Researcher: What surface does the binder cover on this target, a response regulator receiver protein from Nostoc?

The target sequence is MLKSSNDLHPNKDRKLLEEIPPKKLLSLKGLKVLAVDDNEDCLCIIAFVLEDYQAQIKRALSADEAIEAVVEWKPDILISDIAMPGKDGYSLIRSIRKKEILEGGFLPAVALTSYWCQDELDQAMDAGFQKLIRKPFEADELVAILIKLTQDT

The starting binder, a 93-residue minibinder, is SEIEKRLIREFLELIEEYMEKLRASNDAEDRARFLEEFTREYREIVKDDPNEALESYFNYLKHLFIVIDNSAEIAEKFQKAYDILKEKLERLQ

In silico complex, binder last:
Amino acid sequence: MLKSSNDLHPNKDRKLLEEIPPKKLLSLKGLKVLAVDDNEDCLCIIAFVLEDYQAQIKRALSADEAIEAVVEWKPDILISDIAMPGKDGYSLIRSIRKKEILEGGFLPAVALTSYWCQDELDQAMDAGFQKLIRKPFEADELVAILIKLTQDT
Amino acid sequence: SEIEKRLIREFLELIEEYMEKLRASNDAEDRARFLEEFTREYREIVKDDPNEALESYFNYLKHLFIVIDNSAEIAEKFQKAYDILKEKLERLQ
Repeated sequence: MLKSSNDLHPNKDRKLLEEIPPKKLLSLKGLKVLAVDDNEDCLCIIAFVLEDYQAQIKRALSADEAIEAVVEWKPDILISDIAMPGKDGYSLIRSIRKKEILEGGFLPAVALTSYWCQDELDQAMDAGFQKLIRKPFEADELVAILIKLTQDT
Repeated sequence: SEIEKRLIREFLELIEEYMEKLRASNDAEDRARFLEEFTREYREIVKDDPNEALESYFNYLKHLFIVIDNSAEIAEKFQKAYDILKEKLERLQ
């Protein structure tokens, strides 16, 4: 890895590159992702990152918009903020899980949050999310989680 | 907010600076130096006013230096981020 001297030794560059997964292994081609957040900036960066990995993104600014998209667009996976005004991410995922009990199906779901405590993780899992990611997110972590949750065999 | 506009303007200038450097050199040692300099300069921009969305953009742009072994390709991604953030700045005004 490069030191503070701005010099980079070729051997360090080669080792670093060998430890990084190939870009091809992180493809989301064909995946339909519904992203839900009342903060448009968060939706923009999520879309920017995931579209670069060839995912199809639909954005929702509220839980109500997200529910409409689940019915109409039928995403493969949900990414939702928890702290949203009105109906929050817990209310959203609970509504989706209730619908799945009645109609079948299962929508994998990832929560994004600025909160950092164990209680938040427990609440997200109890509400029906499969993973919790901290904001600001790392792109490779988000992509890897989406792949893992949608490569169900 | 006026703080958010300033952060976006400064980040846009930083992105543009490193796009130009990346377009001018495909040398691996240069890319490693650019990564270190880009990271240091970003941290100065946000040190008193952290911003979650900008941090997510920064994290992704930083990661590109690790996974892409071609300066021009990295610069293309920098250009896309620049265009998105510039459009946002224009809407805030």

Modeller: Mainly a target helix bearing the hydrophobic Ile45, Phe48 and Val49 between the acidic Asp41 and Asp52, plus a nearby loop around Pro136. The binder meets it with its third and fourth helices. All structures and binding effects here are a model's predictions, not measurements.

Researcher: Does the Y60L variant bind more tightly than the starting design?

Modeller: No, it is predicted to bind less tightly. Tyr60, on the binder's third helix, rests against the target's Phe48, Val49, Asp52 and Ala139 and hydrogen bonds to Asp52. Leucine lacks both ring and hydroxyl, which may be why no reliable pose emerges. Tyrosine stays.

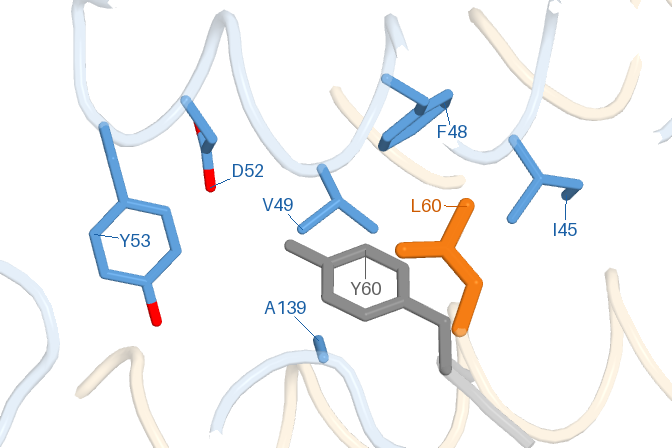
Y60L near the target's Phe48, Val49 and Asp52, with the old side chain gray, the new one orange and target residues blue. Throughout, dashed lines are the polar contacts of just the one model drawn; only those that persist from model to model count as bonds in the text.

Researcher: What does I66V do to the strength of the complex?

Modeller: It strengthens the modelled complex greatly and becomes the current lead. On the third helix, Ile66 lies against the target's Leu16 and Ile20, whereas valine only grazes Lys23. The binder shifts: its Tyr57 gains packing and a hydrogen bond with the target's Asp41, and its Glu4 no longer sits near that like charge. The benefit probably comes from this repositioning.

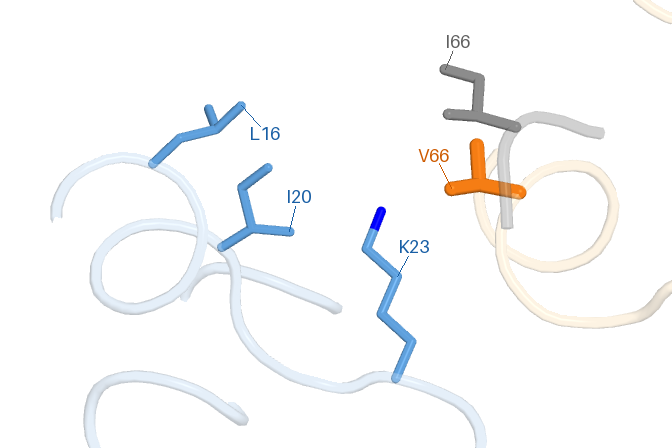
I66V with the target's Leu16, Ile20 and Lys23.

Researcher: How does E52L+E55R+K62Y change affinity?

Modeller: It probably lowers it sharply, so the lead stands. All three lie on the third helix. Leu52 and Arg55 still touch the target's Pro136, but Glu52's hydrogen bond to the target's Ser114 and Lys62's salt bridge to its Glu138 disappear. The pose also moves, pulling the binder's Tyr57 off Asp41. Lost polar pairing is a plausible cause, though no single substitution can be blamed.

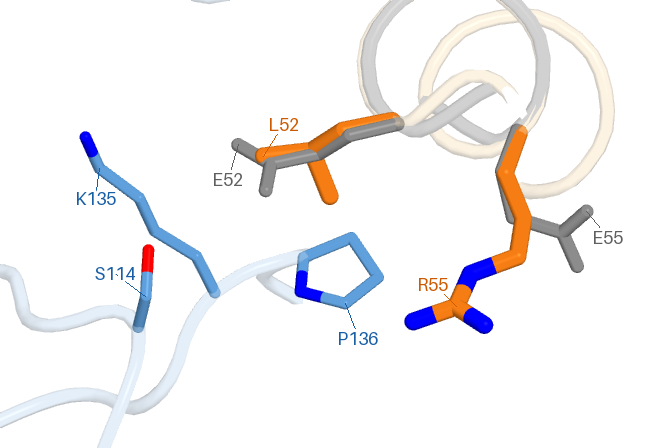
E52L and E55R by the target's Ser114, Lys135 and Pro136, with the old binder laid onto the new pose.

Researcher: Following I84V, how does the binder compare with the current lead?

Modeller: It is predicted to bind better and takes over as lead. Ile84, on the fourth helix, touches the target's Cys44; after a shift in pose, valine reaches Phe48 as well. The shorter side chain may let the helices settle together more comfortably.

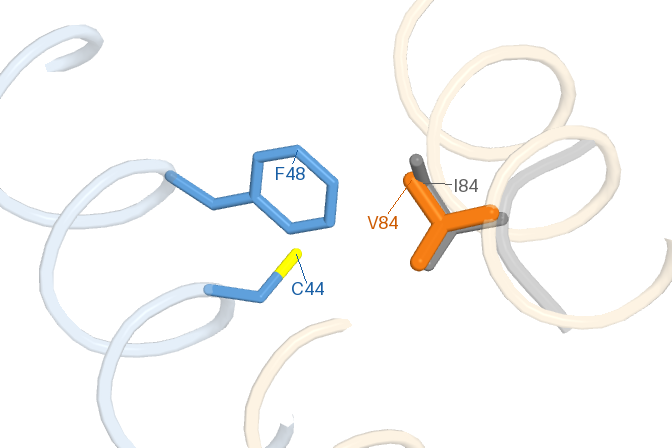
I84V beside the target's Cys44 and Phe48.

Researcher: Does the Y57F+N59D+R91H variant bind more tightly than the lead?

Modeller: No, far less tightly in the prediction, and it is dropped. In the lead, Tyr57 hydrogen bonds to the target's Asp41, Asn59 to the backbone of its Phe137, and Arg91, on the fourth helix, pairs with its Glu40. The variant removes the hydroxyl, puts an acid near the target's Glu138 and gives up a positive charge. It has no dependable pose, and the causes cannot be separated.

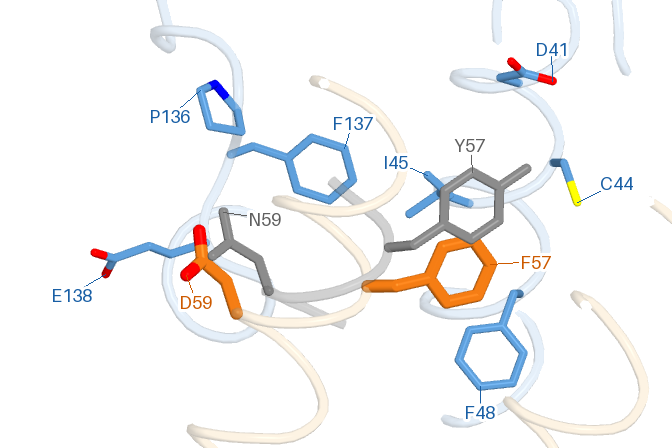
Y57F and N59D near the target's Asp41, Ile45, Phe137 and Glu138.

Researcher: What does I68D do to the strength of the complex?

Modeller: Nothing notable is predicted, so it is not kept. Ile68, in a binder loop, has no lasting target contact, while aspartate forms a salt bridge with the target's Lys23. An exposed ion pair may barely repay the cost of displacing water.

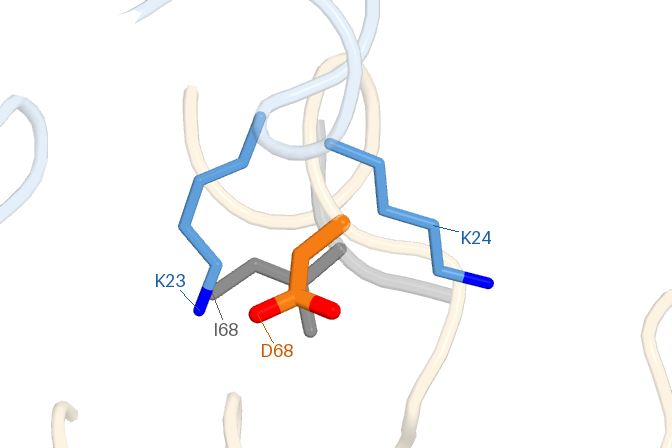
I68D with the target's Lys23 and Lys24.

Researcher: How does F11L change affinity?

Modeller: It probably leaves it unchanged, and Phe11 stays. The pose moves, but neither side chain at this position on the first helix makes steady contact with the target.

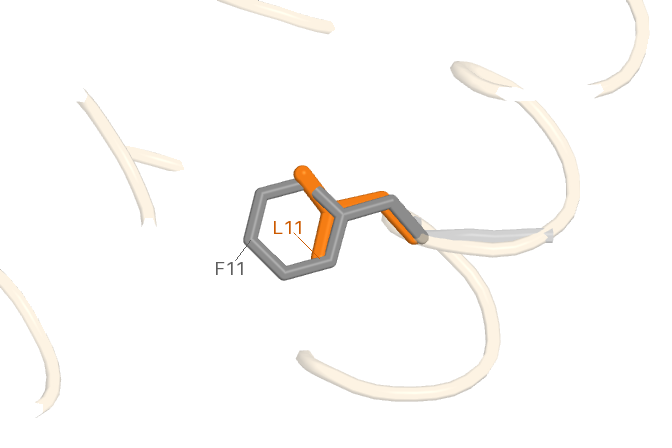
F11L with the old binder laid onto the new pose and no target residue close enough to draw.

Researcher: Following S56G+A72E+A81V, how does the binder compare with the lead?

Modeller: It is expected to bind better, and all three are carried forward. On the fourth helix, Val81 packs against the target's Phe48, which alanine only brushes, while position 72 stays out of contact. On the third, Gly56 skims the target's Ile45 and Pro136 as serine does, and neighbouring Tyr57 gains contact with Cys44 and Phe48. Fuller hydrophobic packing could explain the gain, but this step isolates no substitution.

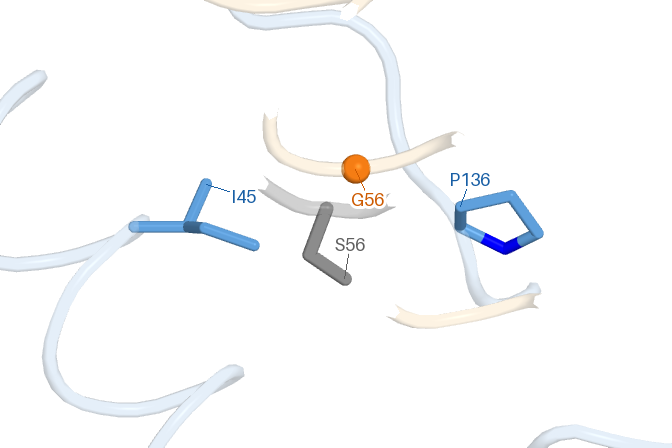
S56G next to the target's Ile45 and Pro136.

Researcher: Does the V66R variant bind more tightly than the current lead?

Modeller: No, just as tightly by prediction, so valine remains. Arginine trades a glancing touch on the target's Lys23 for a salt bridge with its Asp140. Since such a long residue is tolerated, valine's earlier advantage over isoleucine seems not to be simply a matter of size.

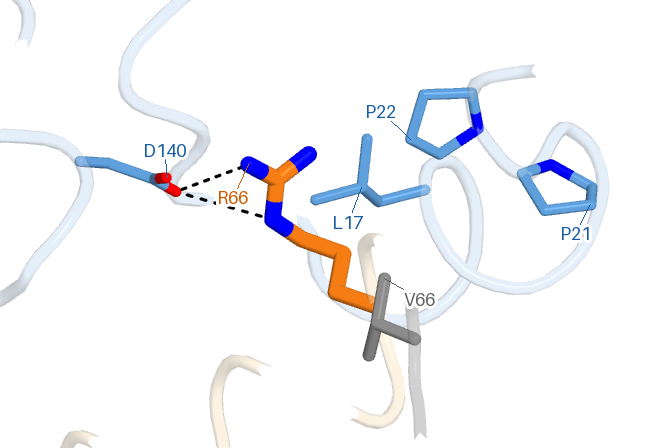
V66R near the target's Pro21, Pro22 and Asp140.

Researcher: What does E52H+N59H+V84F do to the strength of the complex?

Modeller: It weakens the predicted complex and is set aside. His52 loses glutamate's hold on the target's Ser114, Lys135 and Pro136. His59 hydrogen bonds to Glu138 instead of the Phe137 backbone. Phe84 leaves the target's Phe48 for Glu40 and Cys44, and the binder's Tyr57 loses Cys44 and Phe48. The bulky ring may prop the helices apart, though the histidines could matter as much.

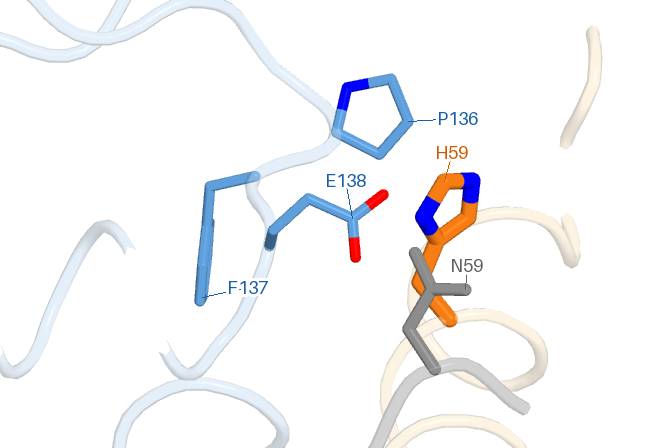
N59H against the target's Pro136, Phe137 and Glu138.

Researcher: How does Y57W+N59L+Y60R change affinity?

Modeller: It probably lowers it, leaving the lead as it is. Trp57 preserves tyrosine's contacts, and Arg60 still lies on the target's Phe48 and Val49 while forming a salt bridge with Asp52. Leucine's side chain, however, cannot hydrogen bond to the Phe137 backbone, and the binder's Glu52 also lets go of the target. A looser grip on that loop is one possible explanation among these combined changes.

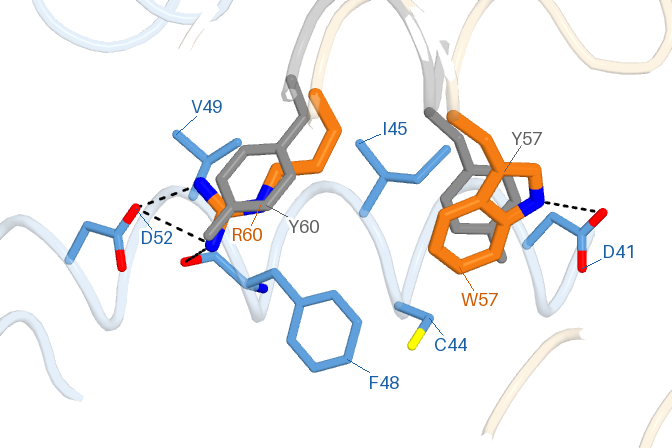
Y57W and Y60R along the target's Asp41, Ile45, Phe48, Val49 and Asp52.

Researcher: Following K77M, how does the binder compare with the lead?

Modeller: It is predicted to bind worse, so lysine stays. From the fourth helix, Lys77 lies against the target's Asp52 and forms a salt bridge with it. Methionine, similar in length but neutral, scarcely reaches it. The charge appears to matter here.

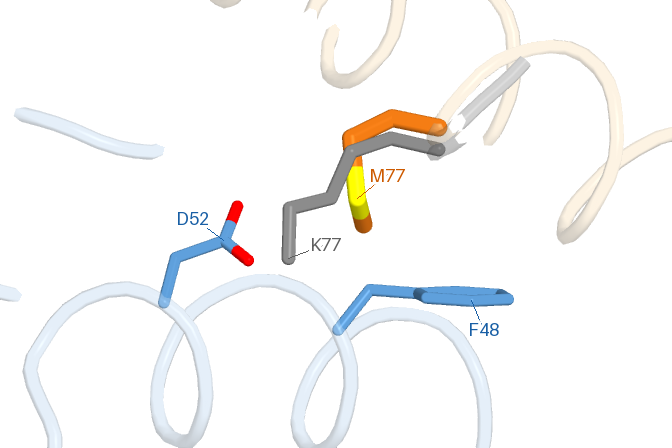
K77M by the target's Phe48 and Asp52.

Researcher: Does the Y57H variant bind more tightly than the lead?

Modeller: No, the model has it binding less tightly, and tyrosine is retained. Histidine still touches the target's Asp41 and Ile45 but loses Cys44, Phe48 and the hydrogen bond to Asp41. The binder's Glu52 comes off the target too. The smaller ring seems unable to span both the acid and the hydrophobic patch.

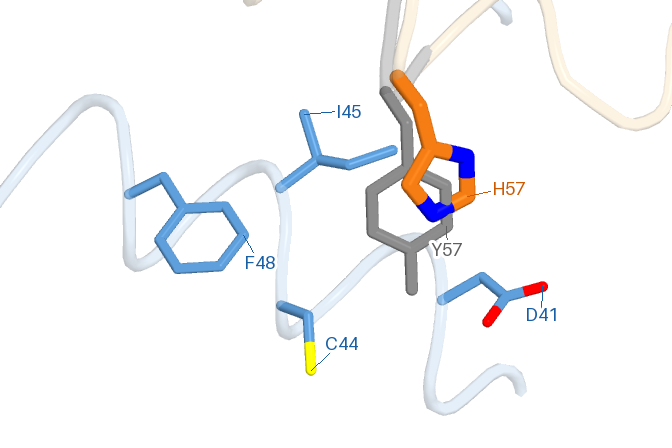
Y57H with the target's Asp41, Cys44, Ile45 and Phe48.

Researcher: What does R91M do to the strength of the complex?

Modeller: Nothing notable in the prediction, and the lead keeps arginine. Methionine gives up the salt bridge with the target's Glu40 and finds no stable replacement. That pairing looks dispensable, which suggests its loss alone does not account for the Y57F+N59D+R91H result.

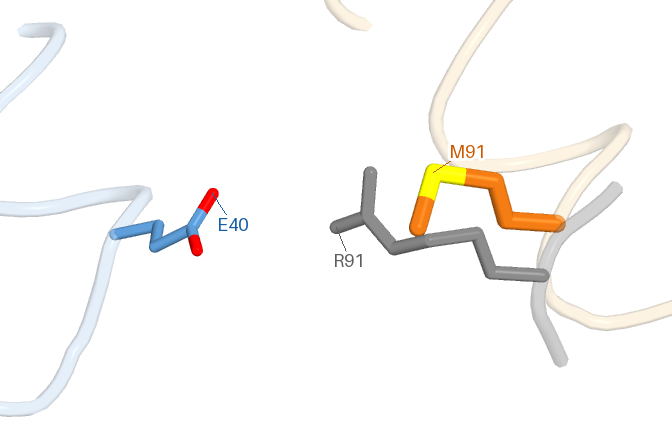
R91M near the target's Glu40.

Researcher: How does G56A change affinity?

Modeller: It probably lowers it, so glycine stays. Both residues only skim the target's Ile45 and Pro136, but with alanine the binder's Asn59 loses its bond to the Phe137 backbone, Tyr57 loses Phe48 and Glu52 loses Lys135. Even a methyl group may hinder close approach, hinting that glycine contributes to the earlier three-substitution gain.

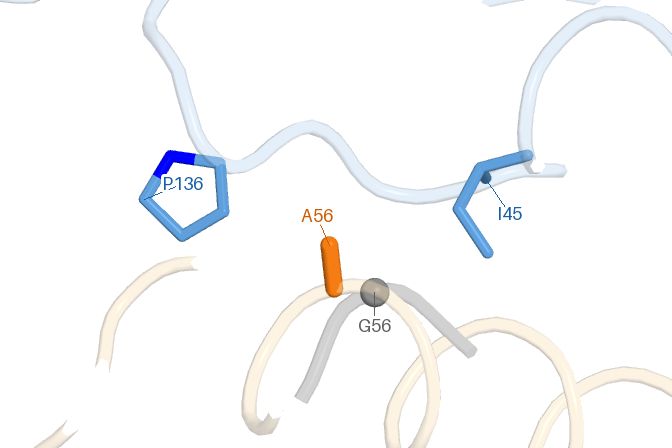
G56A beside the target's Ile45 and Pro136.

Researcher: Which design comes out best overall?

Modeller: The one carrying S56G+I66V+A72E+A81V+I84V. It is predicted to bind far better than the start, with a confidently modelled interface.

Its sequence is SEIEKRLIREFLELIEEYMEKLRASNDAEDRARFLEEFTREYREIVKDDPNEALEGYFNYLKHLFVVIDNSEEIAEKFQKVYDVLKEKLERLQ

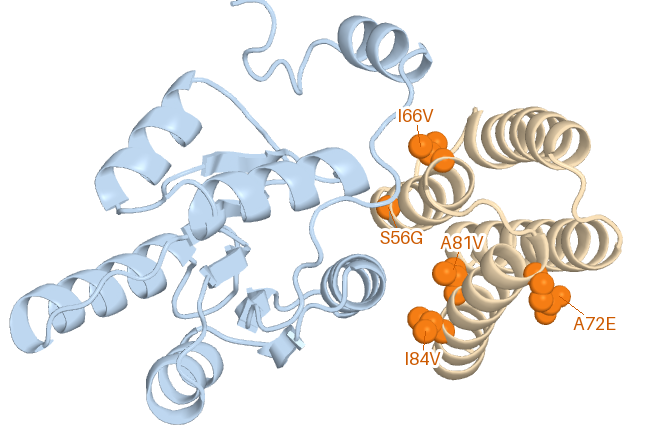
The whole final complex, with the target pale blue, the binder pale orange and side chains that differ from the start as orange spheres.

Researcher: What does this target want from a binder?

Modeller: The predictions favor covering the target's Phe48 and its hydrophobic neighbours while pairing with the acids on either side. Binder Tyr57 and Tyr60 do both, hydrogen bonding to Asp41 and Asp52 respectively. Valines at binder positions 81 and 84 fill in around Phe48, glycine suits 56, and Lys77 supplies a positive charge for Asp52. Binder Glu52 and Asn59 appear worth keeping for their hydrogen bonds to the target's Ser114 and Phe137 backbone, though neither is changed alone. At binder position 66, valine or arginine is preferred to isoleucine.

The predictions argue against leucine at binder position 60, histidine at 57, methionine at 77, alanine at 56 and, less certainly, a bulky ring at 84. Salt bridges from binder positions 66, 68 and 91 make little computed difference.